# Designing a minibinder for 3-demethoxyubiquinol 3-hydroxylase

The target is 3-demethoxyubiquinol 3-hydroxylase from Alphaproteobacteria.

Target sequence: MNFKNFNSKNDKEIEQMIRVNQAGEFGAKRIYDGQLAVLKNNKKYRIIKKMADQEEQHLKTFNKIMIEKGIRPTVLSPLWDIGGFVLGATTASISTEAAMACTVAVEEVIDKHYEDQKTLLHKSRKDKKLLKTIEKFRLEELEHRDIALKNNAEQTRNYKTLTKAIKTITSIAIFLSKKI

Starting binder: MDFKDNKYALKYAYLVYYAKKKLKELGKNNKEAEEELEKIIKEGFDKPYEYYEKFKDKIEKFLKEQQ

Computed backbone of the complex, before any changes:
């Protein structure tokens, strides 16, 4: 298959992947920012800060790709900005365990989202560099999920209900950011 | 901080998006014009907060030259 036409014209599928990935990484970073604002004196602060710093690197990578390829950001960026911060702050205000449950829920949605993108990129053989980036970031998001599980996420009161609600909200936001 | 960088990265991305869209509307999406635009983009895309106004001026000048 000749990939020259795809590389020179910003494939629409790639464009949508970059747009939604930038939005999701921004939202995840903002969730951690909200958690950190509440948990400033908590012993879990440093581990959340480490995850936030890794999300920042993911965000910078997609910002760079987005700019380089001339891809517009989602118009929902302010929603991810404010909504992410509020979600992170409110769950952390409930408990440290609820903040960790929020992390598990969000990272599991992102993992599934990246897994789907990996499958599409592998099938089409489009943009091997992007495929490697998404796989690397997916594994790092799974590490964040595992860290949150090791930090008592499942001890949250009504854990299954809370995580299901957060997963639903996150999935809707991702779906909308793809189209808008 | 990082928030400022992301804000200006989004502004930068929108500006690049509109520049490429405008170039296409003018019928100037040939290889030479696209390569020149890409050079301008590369100059600033690592530091959007620090260079946004300079980049904006360069893009506006580039588009004017394509009329």
């Amino acid at each position: 298959m000749n990939f020259k036409n795809f590389n020179s014209k910003n494939d629409k599928e790639i464009e949508q992947m970059i747009r939604v990935n930038q939005a999701g990484e921004f939202g995840a970073k903002r969730i951690y920012d909200g958690q950190l604002a509440v948990l400033k004196n908590n012993k879990k602060y440093r581990i959340i800060k480490k995850m936030a710093d890794q999300e920042e690197q993911h965000l910078k990578t997609f910002n760079k790709i987005m700019i380089e390829k001339g891809i517009r950001p989602t118009v929902l960026s302010p929603l991810w900005d404010i909504g992410g911060f509020v979600l992170g702050a409110t769950t952390a205000s409930i408990s440290t365990e609820a903040a960790m449950a929020c992390t598990v829920a969000v990272e599991e949605v992102i993992d599934k989202h990246y897994e789907d993108q990996k499958t599409l990129l592998h099938k089409s053989r489009k943009d091997k560099k992007l495929l490697k980036t998404i796989e690397k970031f997916r594994l790092e998001e799974l590490e964040h999920r595992d860290i949150a599980l090791k930090n008592n996420a499942e001890q949250t009161r009504n854990y299954k209900t809370l995580t299901k609600a957060i997963k639903t909200i996150t999935s809707i936001a991702i779906f909308l950011s793809k189209k808008i | 901080m990082d928030f400022k960088d992301n804000k200006y990265a989004l502004k930068y991305a929108y500006l690049v998006y509109y520049a490429k869209k405008k170039l296409k509307e003018l019928g100037k999406n040939n290889k030479e014009a696209e390569e020149e635009l890409e050079k301008i983009i590369k100059e600033g895309f690592d530091k959007p907060y620090e260079y946004y106004e300079k980049f904006k001026d360069k893009i506006e000048k580039f588009l004017k030259e394509q009329q």

All structures and binding outcomes here are computed rather than measured.

## The first helix and the target's Gly70–Pro73 loop

Problem: Binder Tyr14 lies against target Arg72 and Pro73, hydrogen-bonding to the latter's backbone, while binder Val16 touches target Gly70. What does p.Tyr14Arg/p.Val16Thr do?

Solution: It is predicted to be harmless but brings no gain, so the starting binder remains the working design. Arg14 retains target Pro73 and Thr16 retains Gly70, suggesting that the lost hydrogen bond is dispensable here.

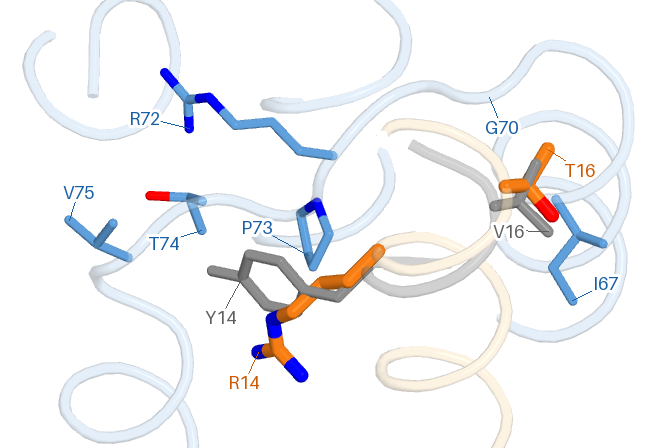
Mutations p.Tyr14Arg/p.Val16Thr beside target Gly70, Arg72 and Pro73, with old side chains gray, new ones orange and target residues blue. In every panel, a dashed line is a polar contact in that particular model; the description keeps to bonds found in a majority of the models.

Problem: Binder Tyr17 meets target Gly70 and Arg72, Lys20 meets Gly70, and Tyr14 meets Arg72 and Pro73. How does p.Tyr14Arg/p.Tyr17Trp/p.Lys20Asp fare?

Solution: The modelled interaction gets much weaker, and the binder cannot be placed reliably. Since Arg14 is tolerated in the previous mutant, suspicion falls on the bulkier Trp17 or the charge reversal at 20.

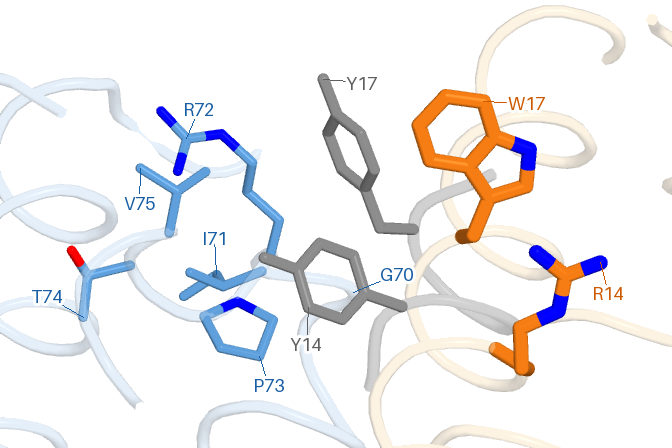
Mutations p.Tyr14Arg/p.Tyr17Trp overlaid on the earlier pose, near target Gly70–Val75.

Problem: Mutant p.Tyr14Gln/p.Tyr17Asp/p.Asp46Gln replaces both loop-facing tyrosines and an aspartate with no stable target contact. What follows?

Solution: It is expected to reduce affinity sharply. No dependable binding geometry emerges, perhaps because smaller polar groups cannot replace two broad aromatic surfaces.

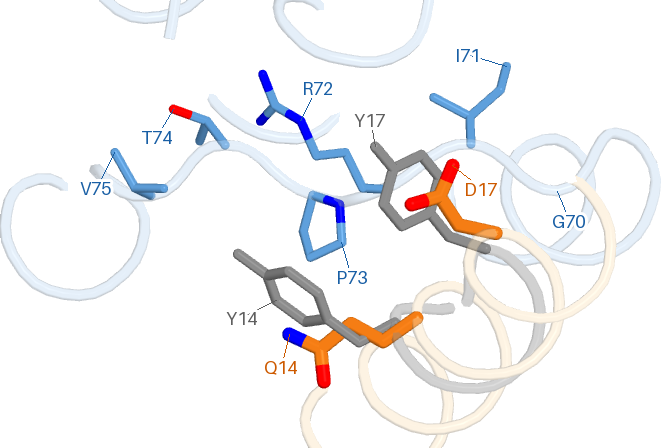
Mutations p.Tyr14Gln/p.Tyr17Asp with target Gly70–Val75.

## The first helix and the target's helices

Problem: Binder Phe3 rests against target Arg30 and Asp81, and Leu10 against target Pro73. What is the effect of p.Phe3Arg/p.Leu10Asn?

Solution: Predicted binding is essentially unchanged, and neither mutation is kept. Arg3 forms a salt bridge with target Asp81 but sits near positive Arg30. Asn10 hydrogen-bonds to target Gln22 as binder Asn6 stops doing so. Gains and losses may cancel.

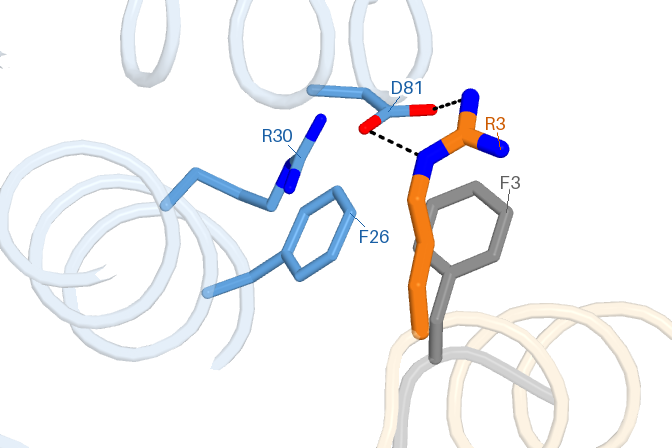
Mutation p.Phe3Arg among target Phe26, Arg30 and Asp81.

Problem: Binder Ala13 nestles against target Met66 and Pro73, Val16 against Gly70, and Tyr17 against Gly70 and Arg72. What about p.Ala13Ile/p.Val16Ile/p.Tyr17His?

Solution: It is computed to be unfavorable. Both isoleucines reach target Ile67 and His17 bonds to the Gly70 backbone, but the binder shifts and its Asn6 loses hydrogen bonds to target Gln22 and Asn63. Bulk at 13 may displace the helix.

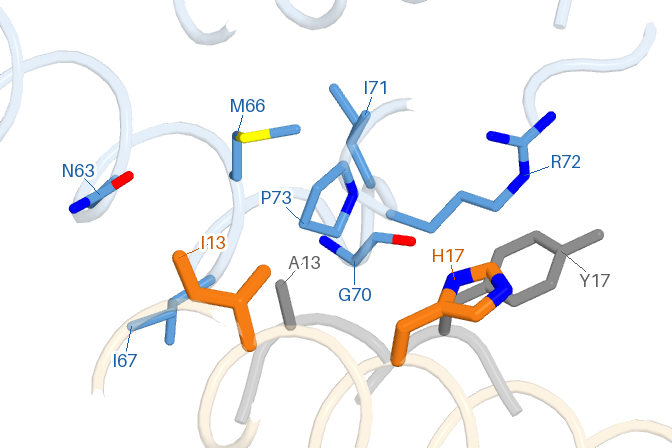
Mutations p.Ala13Ile/p.Tyr17His near target Met66, Ile67, Gly70 and Arg72.

Problem: Binder Phe45 covers target Lys64 and Ile67, while Ala13 faces Met66 and Pro73. How does p.Ala13Leu/p.Phe45Ala compare with the working design?

Solution: It is predicted to impair binding. Leu13 adds contacts with target Asn63 and Ile67, but Ala45 only grazes Ile67, and binder Asn6 again loses its hydrogen bonds. Either crowding at 13 or the missing ring could be responsible.

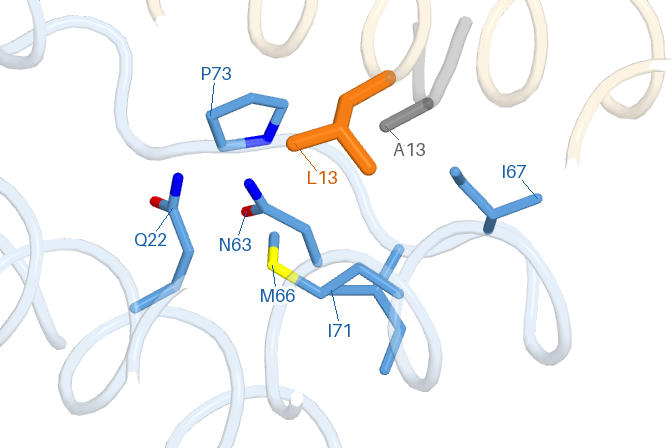
Mutation p.Ala13Leu amid target Asn63, Met66, Ile67 and Pro73.

Problem: Binder Ala9 touches target Asn63, and Tyr17 spans target Gly70 and Arg72. What happens with p.Ala9Leu/p.Tyr17Gln?

Solution: It is predicted to be very harmful. Leu9 reaches target Met66, Ile67 and Pro73 as well, while Gln17 bonds to the Gly70 backbone but leaves Arg72. The binder moves, and its Asn6 loses target Phe26 and Asn63, so the added contacts may reflect a poorly seated helix.

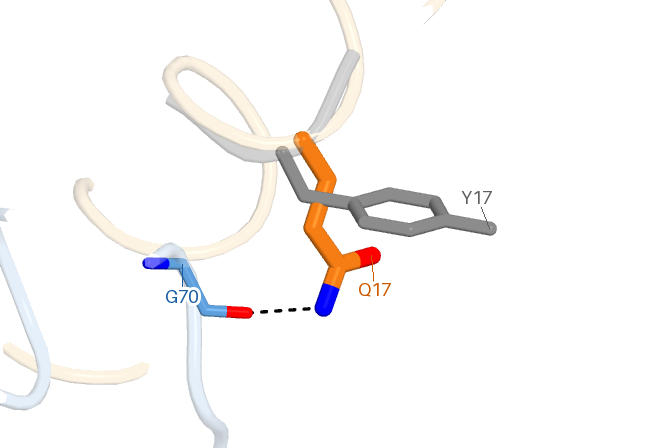
Mutation p.Tyr17Gln by target Gly70, with the old binder overlaid on the new pose.

Problem: Binder Asn6 hydrogen-bonds to target Gln22 and Asn63 and touches Phe26. Binder Lys20 meets target Gly70, and Ile41 skims Ile67. What does p.Asn6Lys/p.Lys20Tyr/p.Ile41Asn do?

Solution: It is computed to be strongly unfavorable, with no trustworthy placement. A long, charged lysine may suit the Asn6 site poorly, but there are no reliable contacts to settle the cause.

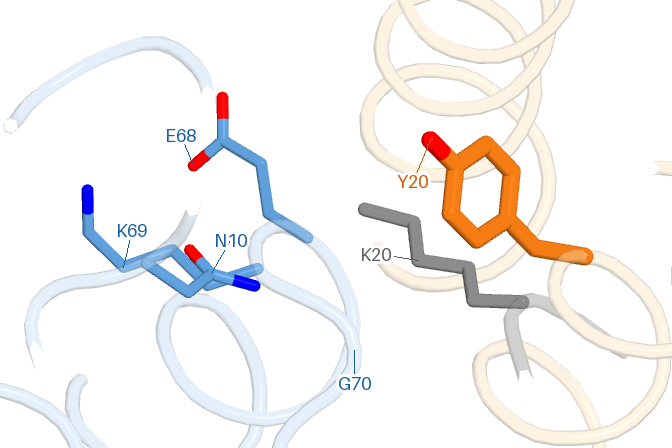
Mutation p.Lys20Tyr superposed on the earlier pose, near target Glu68, Lys69 and Gly70.

Problem: Mutant p.Asn6His/p.Leu10Ile changes that same hydrogen-bonding asparagine and the leucine on target Pro73. What is the result?

Solution: The modelled interaction stays about level, and the working design stands. His6 lies against target Phe26 and Leu59, and Ile10 against Phe26 and Pro73. Nonpolar contact plausibly compensates for the lost hydrogen bonds.

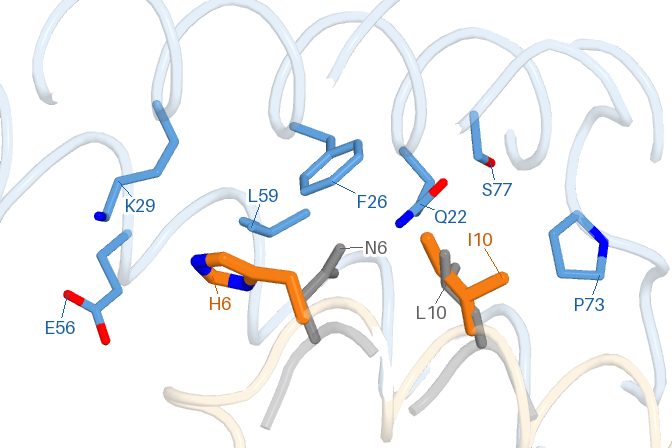
Mutations p.Asn6His/p.Leu10Ile with target Gln22, Phe26, Leu59 and Pro73.

## The target's Asn63–Pro73 stretch

Problem: Binder Ala9 contacts target Asn63, Tyr14 contacts Arg72 and Pro73, and Phe45 contacts Lys64 and Ile67. How does p.Ala9Asn/p.Tyr14Val/p.Phe45Trp fare?

Solution: It is expected to reduce affinity. Asn9 keeps target Asn63, Val14 gives up Arg72 and the backbone bond, and Trp45 trades Ile67 for Glu68. Poorer coverage of hydrophobic Ile67 may contribute.

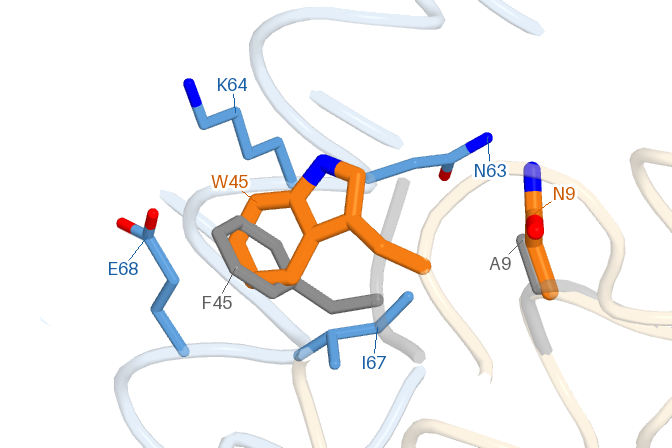
Mutations p.Ala9Asn/p.Phe45Trp beside target Asn63, Lys64, Ile67 and Glu68.

Problem: Binder Tyr17 lies on target Gly70 and Arg72, whereas Asp46 has no lasting partner. What follows from p.Tyr17Lys/p.Asp46Glu?

Solution: The modelled interaction gets weaker. Lys17 brings positive charge near target Arg72, and binder Tyr14 loses its backbone bond. With Glu46 still unengaged, repulsion and loss of the ring at 17 are the likelier causes.

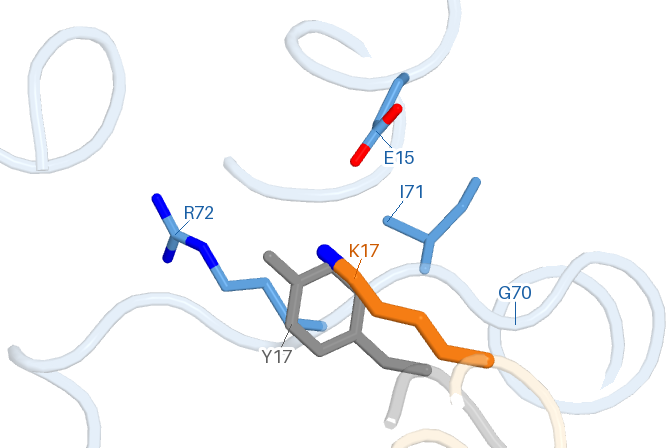
Mutation p.Tyr17Lys near target Glu15, Gly70, Ile71 and Arg72.

Problem: Binder Ala9 sits on target Asn63, and Ile41 brushes target Ile67. What does p.Ala9Ile/p.Ile41Trp do?

Solution: It is predicted to impair binding severely, leaving the binder's position uncertain. Every mutant enlarging Ala9 loses ground, which suggests a tight site, although Trp41 could also interfere.

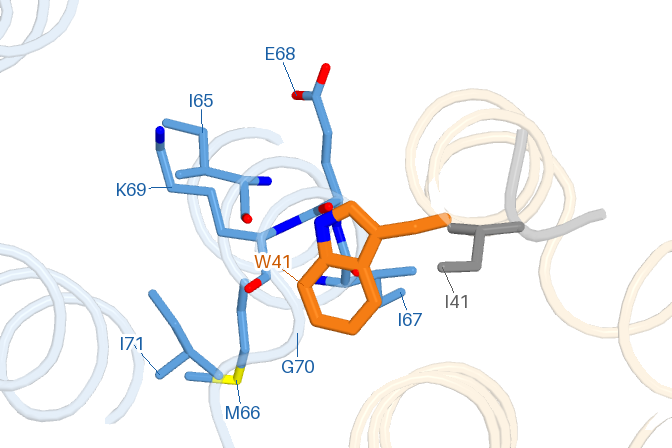
Mutation p.Ile41Trp overlaid on the earlier pose, along target Ile65–Ile71.

## The interface rim and the target's N-terminus

Problem: Binder Phe3 touches target Arg30 and Asp81, Val16 touches Gly70, and Asn29 makes no persistent contact. What about p.Phe3Arg/p.Val16Met/p.Asn29Asp?

Solution: It is predicted to improve binding and becomes the working design. Arg3 again pairs with target Asp81, Met16 reaches target Phe6, and Asp29 stays unengaged. Because the earlier Arg3 mutant shows no gain, flexible methionine meeting an aromatic ring is an attractive but unproven explanation.

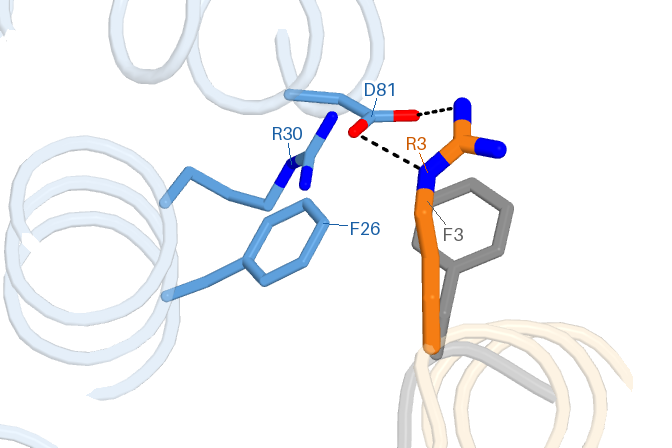
Mutation p.Phe3Arg beside target Phe26, Arg30 and Asp81.

Problem: Binder Glu34, on the second helix, now hydrogen-bonds to target Asn7, while Tyr14 rests on target Arg72 and Pro73. How does p.Tyr14Phe/p.Glu34Leu compare?

Solution: It is computed to be unfavorable. Phe14 keeps both partners, and Leu34 lies against target Phe6 and Asn7 without the hydrogen bond. Losing that bond or the tyrosine hydroxyl might matter, but the contacts give no clear answer.

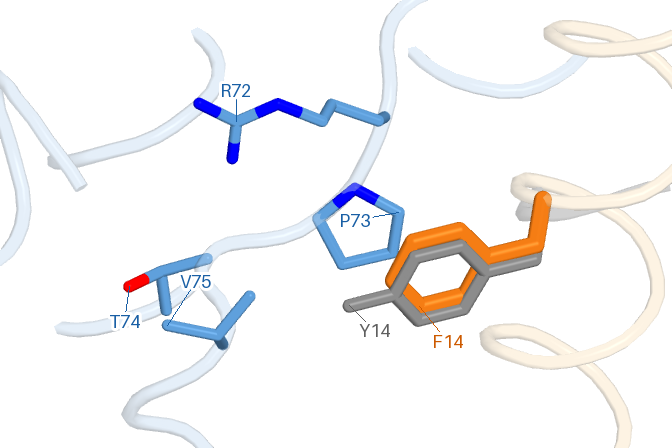
Mutation p.Tyr14Phe with target Arg72–Val75.

Problem: Binder Tyr17 leans on target Arg72, and Leu23 lightly brushes target Phe3, Phe6 and Asn7. What is the effect of p.Tyr17Leu/p.Leu23Met?

Solution: It is expected to reduce affinity greatly, and no convincing complex forms. Hydrophobicity alone may be insufficient at 17, though Met23 could share the blame.

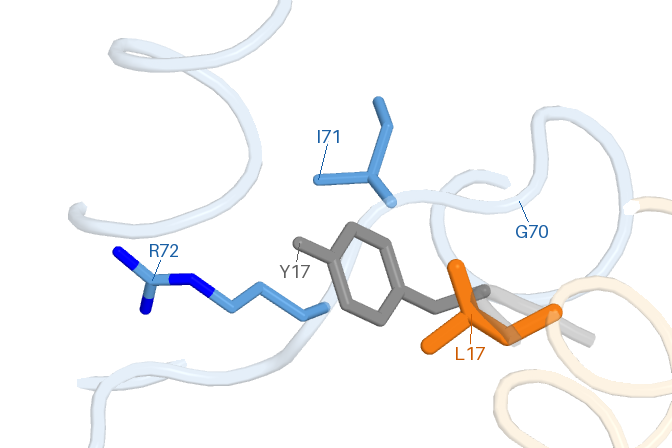
Mutation p.Tyr17Leu superposed on the earlier pose, near target Gly70, Ile71 and Arg72.

Problem: Binder Lys7 has no regular target partner, and Glu34 bonds to target Asn7. What happens with p.Lys7Leu/p.Glu34Tyr?

Solution: The modelled interaction gets stronger, and both mutations carry forward. Leu7 meets target Phe26, and Tyr34 meets target Phe3. Covering either aromatic ring may outweigh the lost hydrogen bond.

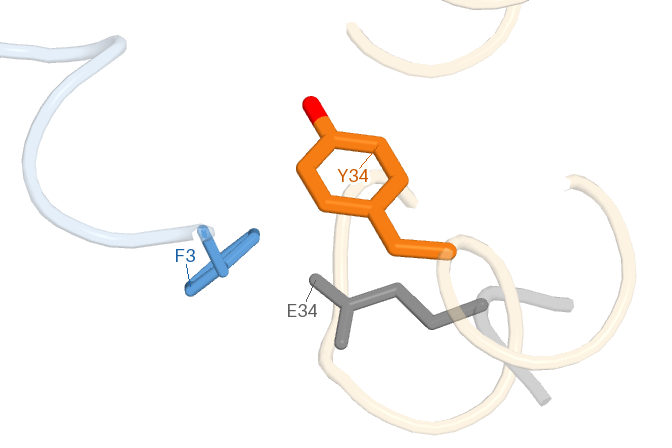
Mutation p.Glu34Tyr by target Phe3, with the old binder overlaid on the new pose.

Problem: Binder Tyr12 contacts target Ile67, and Glu38 contacts target Met1. How does p.Tyr12Leu/p.Glu38Leu fare?

Solution: It is predicted to be helpful, and both mutations are kept. Leu12 preserves contact with target Ile67, while Leu38 settles against target Glu68. An aliphatic partner may suit Ile67, or removing negative charge near Glu68 may help.

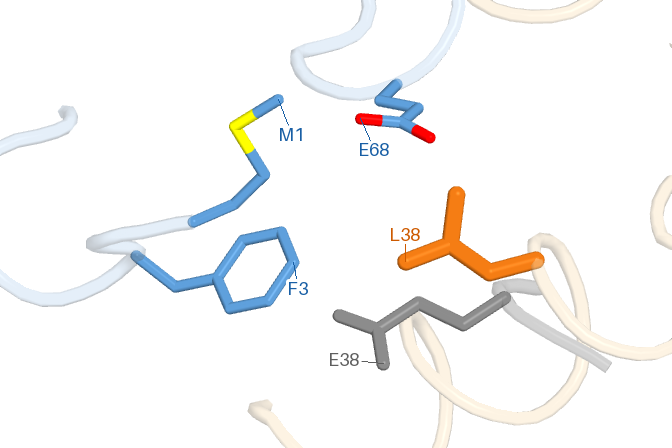
Mutation p.Glu38Leu with target Met1, Phe3 and Glu68.

## The whole interface

The best design carries p.Phe3Arg/p.Lys7Leu/p.Tyr12Leu/p.Val16Met/p.Asn29Asp/p.Glu34Tyr/p.Glu38Leu. It is predicted to bind far better than the starting binder, with a confidently modelled interface.

Final sequence: MDRKDNLYALKLAYLMYYAKKKLKELGKDNKEAYEELLKIIKEGFDKPYEYYEKFKDKIEKFLKEQQ

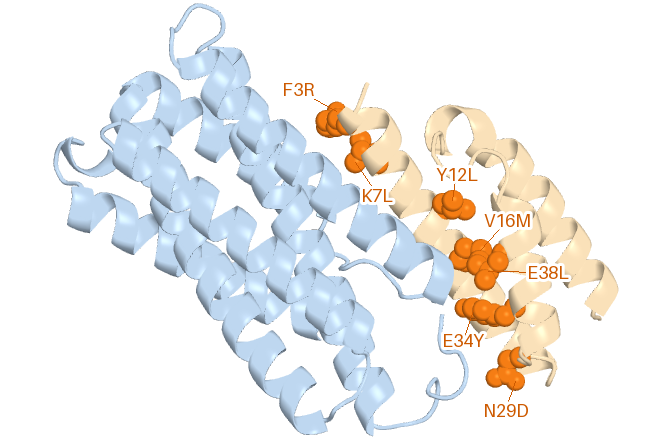
The final complex, with the target pale blue, the binder pale orange and side chains that differ from the start as orange spheres.

The predictions favor a first helix with small residues at its center and aromatic ones toward the target's loop. Binder Ala9 fits against target Asn63, Ala13 against Met66 and Pro73, and Tyr14 and Tyr17 against Arg72, with position 14 the more forgiving tyrosine. Binder Asn6 supplies hydrogen bonds, finally to target Glu56 and Asn63, and Leu10 covers target Pro73, though a His6/Ile10 pair is tolerated.

Around this core, they favor binder Arg3 by target Asp81, Leu12 and Phe45 on target Ile67, Tyr34 on target Phe3, and uncharged Leu38 by target Glu68. Binder Leu7 and Met16 accompany gains, but their new contacts are not evident in the final model.

Because mutations come in groups, individual roles remain inferences. The predictions argue most consistently against enlarging binder Ala9 or Ala13 and against replacing Tyr17, even when the mutant gains new contacts.